Mutations in a minibinder against a Halonotius glutaredoxin related protein

Target, glutaredoxin related protein from Halonotius: MSEPVDITVYSREDCHLCAVALSRIDEGSEETGVAVDVTEIEIDDDPELEAEYGDSVPVVFIEGDREFDYTVDTDELAQTLESAG

Starting design, a minibinder of 92 residues: SEYERILEKYKRITEKLATIAEEVRDKVEGGEVETKGGIVTTKAIIHALIRVANSLHATVDKYGPDALAMELLEDLEELASILAKALRRLQQ

This is the structural model for those sequences.
């Protein structure tokens, strides 16, 4: 059995686009049948993460590669998950 | 009602942002913008869209779901997606 695809989402508190991105990742996992392991990291309390990602949140890493800033494109996500799974 | 008046304001703001976002998208895709200035401008509009979306989302949390509010949130996300794609092209 293949391992779940590791996804990291850098997010903010009270962030609509972050909620949308997380929902799309769940939907993409269901639609492709590719299992995902999602880690959400809120940057609000971390000055180094704010400096790095604060202008681009949500930021989505898939298997260690930065794949999306701001929004998750559903077609690109499905393609990436199928390639990684 | 107060909720309806607030949503009318968000609708007008969203319409204005849509016009701006589509104009920026067209200029970026047409090669009509200098790369660094285009990145700065595109990010600024994405950030405005995000601020409006977050504010509207908080309003929905306060007053409860509403069909127009949800439509506007979808519109704001789509505009942000359009500009995020344009931004990626500038950064390539």
């Amino acid at each position: 059995m293949s391992e779940p695809v590791d996804i990291t989402v850098y997010s903010r508190e009270d962030c609509h686009l972050c909620a949308v991105a997380l929902s799309r990742i769940d939907e993409g996992s269901e639609e492709t049948g590719v299992a995902v392991d999602v880690t959400e990291i809120e940057i609000d309390d971390d000055p180094e993460l704010e400096a790095e990602y604060g202008d681009s949140v949500p930021v989505v890493f898939i298997e260690g590669d930065r794949e999306f800033d701001y929004t998750v494109d559903t077609d690109e996500l499905a393609q990436t998950l199928e390639s990684a799974g | 009602s107060e909720y309806e008046r607030i949503l009318e304001k968000y609708k007008r703001i969203t319409e204005k942002l849509a016009t701006i976002a589509e104009e920026v998208r067209d200029k970026v895709e047409g090669g009509e913008v200098e790369t660094k200035g285009g990145i700065v401008t595109t990010k600024a509009i994405i950030h405005a869209l995000i601020r409006v979306a977050n504010s509207l989302h908080a309003t929905v949390d306060k007053y409860g779901p509403d069909a127009l509010a949800m439509e506007l949130l979808e519109d704001l996300e789509e505009l942000a997606s359009i500009l995020a794609k344009a931004l990626r092209r500038l950064q390539q």

Every gain, loss and unchanged result below, like every structure, was estimated by computation rather than measured.

1. The mutation N54W ranked far lower than the starting design, which remained the running best. N54, on binder helix 2, had made a hydrogen bond to the backbone of target H16. With tryptophan there, the binder could not be placed reliably on the target. A backbone hydrogen bond needs a partner at the right distance and angle, and the bulky indole probably could not reproduce the geometry of the small amide.

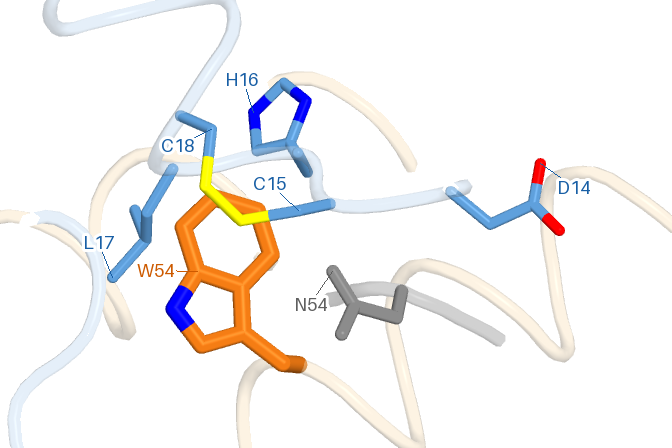
N54W laid onto the earlier design's pose, with the old side chain in gray, the new one in orange and target D14, C15, H16, L17 and C18 in blue. Only one of the repeated predictions is pictured each time, with dashes for its possible hydrogen bonds; only those that persist from model to model count as bonds in the text.

2. A80E, on binder helix 3, was computed to be strongly unfavorable and was dropped. The alanine had only grazed target L17 and T71, and the glutamate variant had no dependable binding mode. Light contact need not mean spare room: a longer side chain may have crowded these residues, here also bringing a charge next to a leucine.

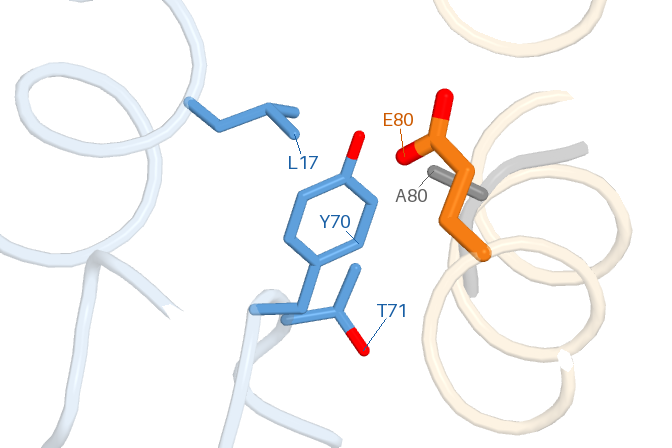
A80E with target L17, Y70 and T71.

3. A80F also ranked far below the running best. Replacing the methyl group that brushed target L17 and T71 with an aromatic ring left the complex uncertain. Since a charged and a hydrophobic replacement fared alike, size seemed the likelier problem at binder position 80.

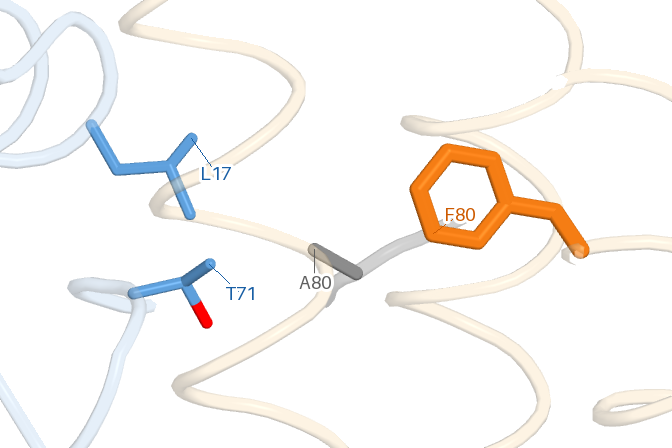
A80F laid onto the earlier design's pose, beside target L17 and T71.

4. A53M, on binder helix 2, was expected to hurt greatly and was not kept. A53 had rested against target H16, whereas the methionine variant gave no convincing arrangement of the two chains. Alanine probably let the histidine ring lie close to the helix, in space that a longer side chain would fill.

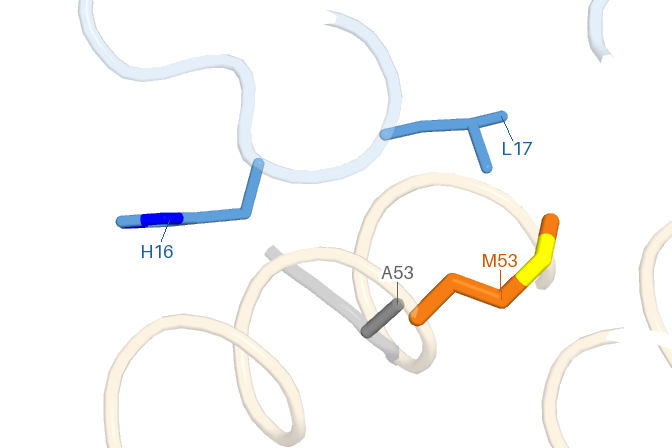
A53M with target H16 and L17.

5. With I50W, the design ranked lower than the running best. I50, on binder helix 2, had packed against target L17 and Y70. Tryptophan kept L17 and reached target R12 and C15, but gave up Y70. The new contacts apparently did not make up for a compact hydrophobic side chain that touched both the leucine and the tyrosine, and I50 stayed.

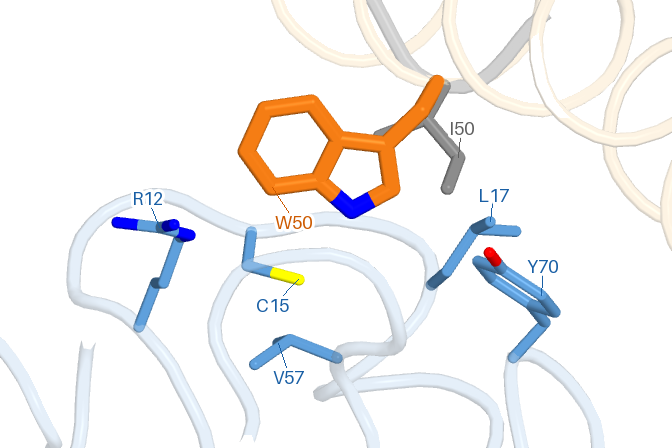
I50W with target R12, C15, L17, V57 and Y70.

6. L73Y, on binder helix 3, was computed to be highly unfavorable. L73 had lain against target H16, as had binder A53 and H57. No trustworthy pose emerged with tyrosine, which suggested that its longer, flat ring could not match the fit of leucine beside the histidine.

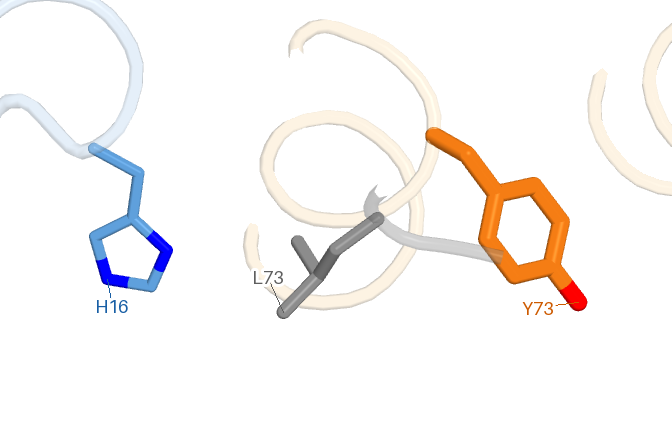
L73Y with target H16.

7. At the same position, L73S ranked far lower than the running best. The leucine's contact with target H16 gave way to a complex that could not be modelled with confidence. Serine is short and polar, so it probably offered too little nonpolar surface to cover the ring.

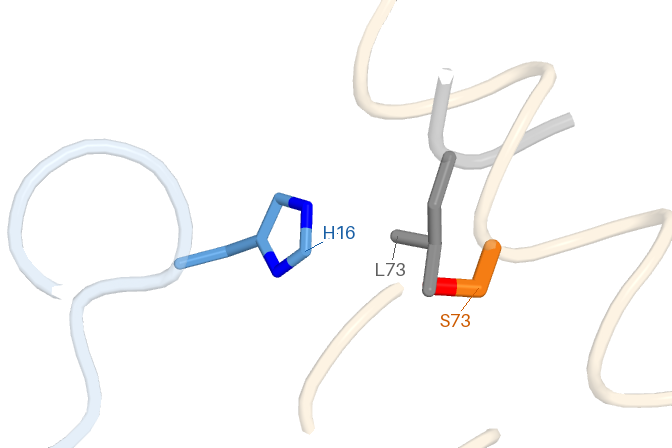
L73S with target H16.

8. R88M, near the end of binder helix 3, was expected to hurt substantially and was discarded. R88 had formed a salt bridge with target E76, and the variant's placement on the target was uncertain. Methionine keeps a long, flexible chain but carries no charge, so loss of the ion pair was a plausible cause.

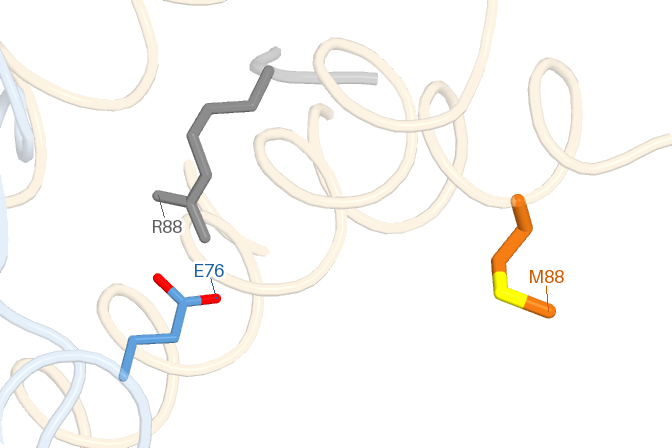
R88M laid onto the earlier design's pose, beside target E76.

9. E8Q, on binder helix 1, ranked far below the running best. E8 had no persistent contact with the target, yet this mild exchange left no reliable pose. The contacts did not explain the result. It raised the possibility that the starting prediction was easily upset, so that other large losses might also overstate the importance of a single side chain.

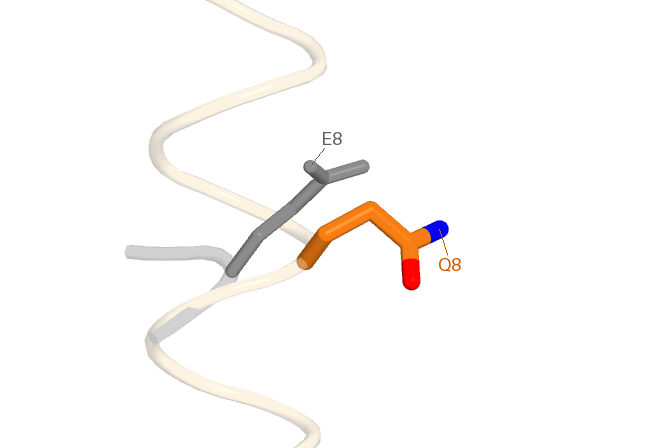
E8Q laid onto the earlier design's pose, with no target residue close enough to draw.

10. L73G was computed to be very unfavorable. It removed the binder side chain that had packed against target H16, and no well-defined complex remained. Glycine also tends to weaken helices. Together with the tyrosine and serine variants, this pointed to a need for the particular size and hydrophobic shape of leucine.

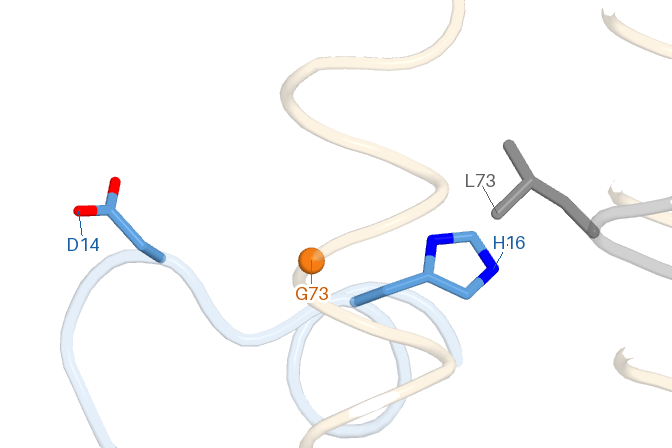
L73G laid onto the earlier design's pose, beside target D14 and H16.

11. The I46V variant ranked far lower and was set aside. I46, on binder helix 2, had leaned on target Y70, while the valine variant could not be positioned with any certainty. Valine is shorter by only one carbon, but that reach may have been needed to meet the tyrosine ring.

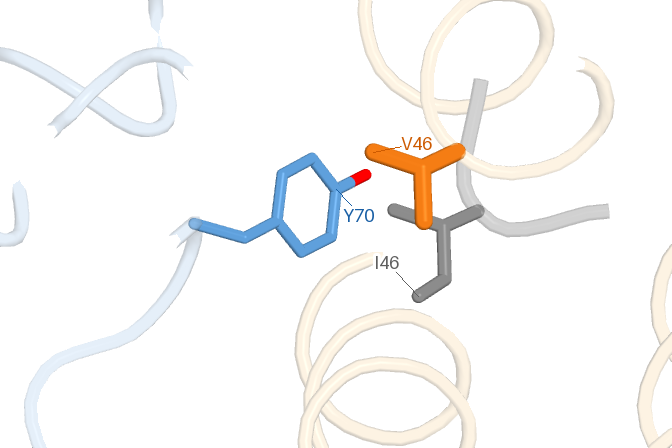
I46V with target Y70.

12. N54I was expected to hurt severely, leaving the starting design as the running best. The isoleucine side chain cannot make the hydrogen bond that binder N54 had made to the backbone of target H16, and the variant had no credible pose. Hydrophobic replacements of quite different sizes had now fared alike, consistent with a need for the small polar amide.

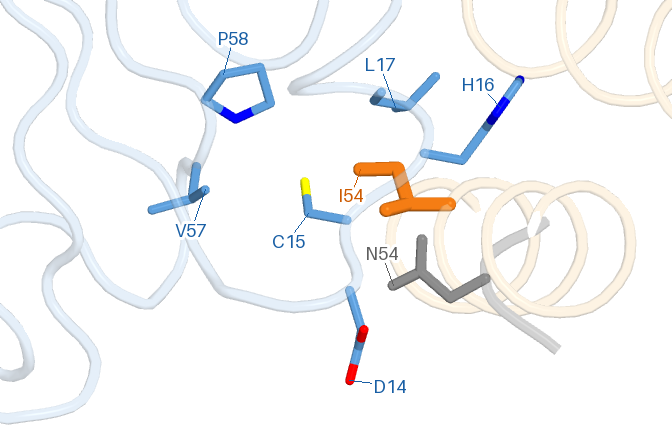
N54I laid onto the earlier design's pose, beside target D14, C15, H16, L17, V57 and P58.

13. T35V, on binder helix 2, ranked higher and became the running best. Neither threonine nor valine made a lasting contact with the target, so the contacts offered no explanation. Valine has nearly the same shape, with a methyl in place of the hydroxyl, and it may have improved packing within the binder.

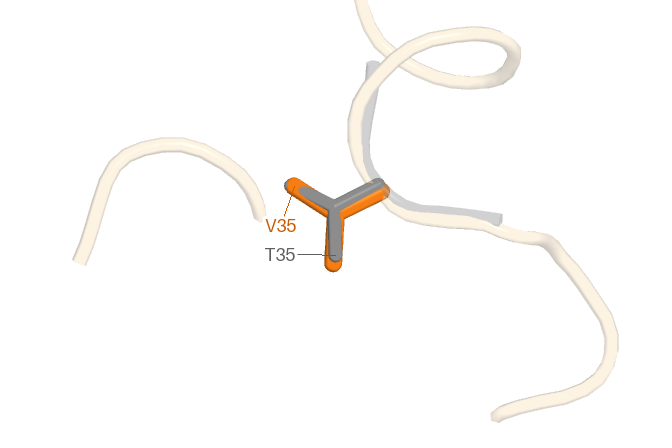
T35V, with no target residue close enough to draw.

14. E77Y, made on the T35V design, was computed to be strongly unfavorable and was dropped. E77, on binder helix 3, had packed against target L17 and V20 while forming a salt bridge with target R24. Tyrosine kept only L17. Elsewhere, binder A53 and L73 lost their packing against target H16, and binder N54 lost its hydrogen bond to that residue's backbone. Glutamate seemed to suit this spot by offering a nonpolar stem to the hydrophobic residues and a negative tip to the arginine. The bulky, neutral ring may have shifted the binder away from H16.

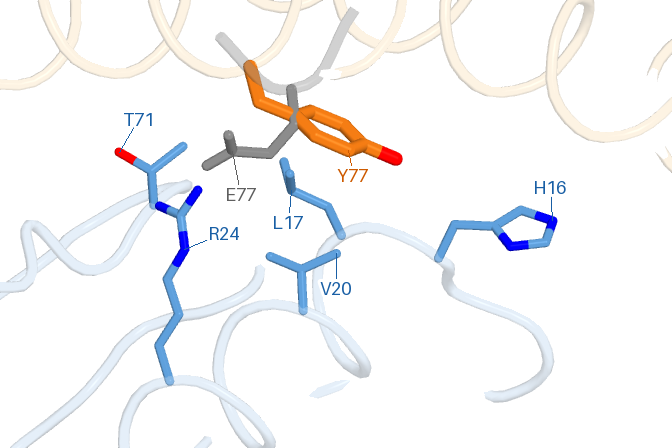
E77Y with target H16, L17, V20, R24 and T71.

15. Adding A67K to the T35V design was expected to help, and T35V/A67K became the running best. Position 67, on binder helix 3, had no regular contact with the target before or after. Binder L87 stopped packing against target Y70, so that contact appeared dispensable. Nothing in these contacts accounted for the gain, although an effect of the added positive charge on this acidic target was conceivable.

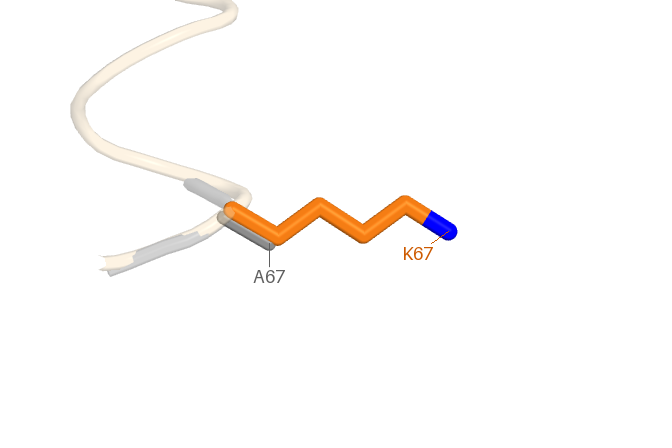
A67K, with no target residue close enough to draw.

16. Y10F, on binder helix 1, ranked about level with T35V/A67K and was not carried forward. Neither residue engaged the target consistently. The mutation kept the aromatic ring and removed only the hydroxyl, which appeared to matter little to the modelled complex.

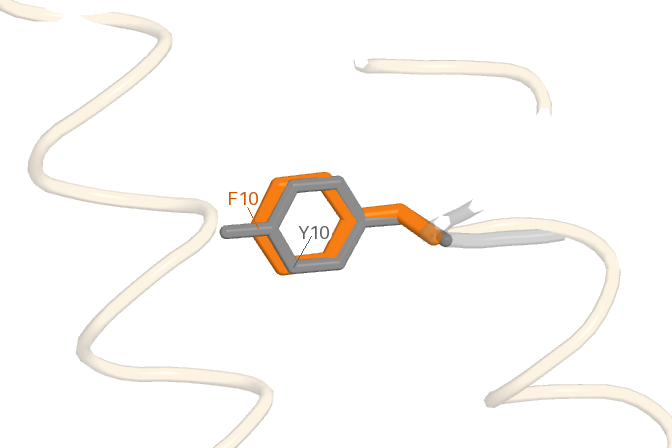
Y10F, with no target residue close enough to draw.

17. K43M, on binder helix 2, ranked far lower than the running best and was not kept. K43 had made only glancing contact with target Y70, yet the methionine variant had no reliable placement. So slight a contact did not readily explain so large a loss. The lysine's charge may have mattered, either near the acidic target or within the binder.

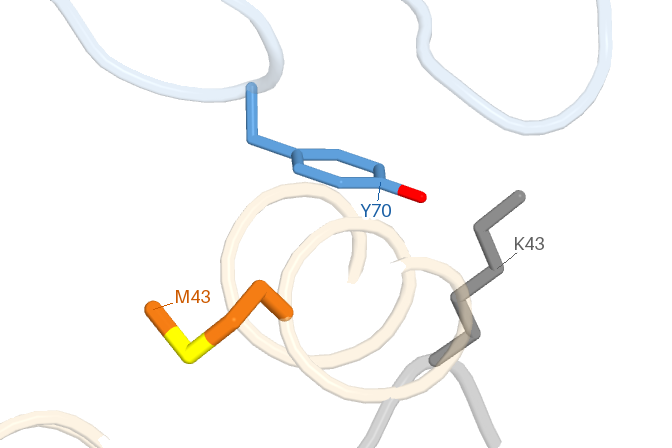
K43M laid onto the earlier design's pose, beside target Y70.

The overall best design was T35V/A67K, which ranked far higher than the start and had a confidently predicted interface.

Final sequence: SEYERILEKYKRITEKLATIAEEVRDKVEGGEVEVKGGIVTTKAIIHALIRVANSLHATVDKYGPDKLAMELLEDLEELASILAKALRRLQQ

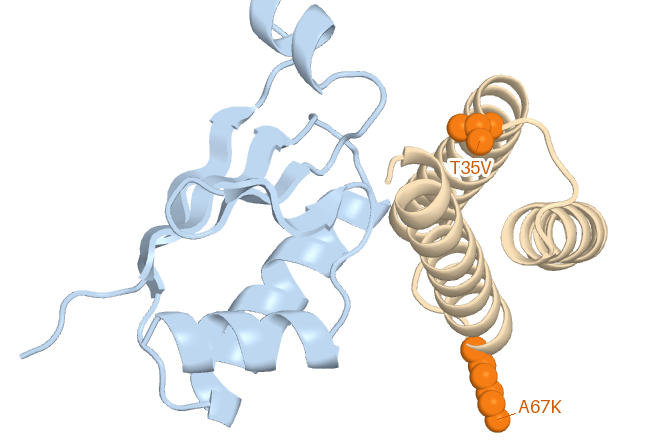
The whole final complex, with the target in pale blue, the binder in pale orange and the side chains changed by T35V/A67K as orange spheres.

Against this target, the predictions favored a binder whose helices 2 and 3 covered target H16, L17 and Y70. Around H16, they preferred a small residue at binder position 53, an asparagine at 54 to hydrogen bond with the backbone, and a leucine at 73. Binder H57 also packed against H16 and, in the final design, hydrogen bonded to it. Target Y70 was met by branched hydrophobic side chains at binder I46 and I50, the latter also reaching L17, and by binder A84. Binder H47 hydrogen bonded to Y70 and to the backbone of target D55, while binder S81 lay against target T71.

Complementary charges completed the modelled interface. Binder E77 paired with target R24 while packing against target L17, V20 and T71, and binder R88 paired with target E76. Binder K85 formed a salt bridge with target D73 that was absent at the start. Binder H47, H57, S81, A84 and K85 were never varied, so their roles rested on the modelled structure alone.

The predictions disfavored larger side chains at binder positions 50, 53 and 80, shorter ones at 46 and 73, an aromatic ring at 73 or 77, and hydrophobic replacements at 54. They also disfavored every tested removal of a charge, at binder E8, K43, E77 and R88, even where direct contact was slight or absent. On the whole, they favored keeping the contacting side chains intact, and both gains came from positions without sustained target contact, for reasons that remained uncertain.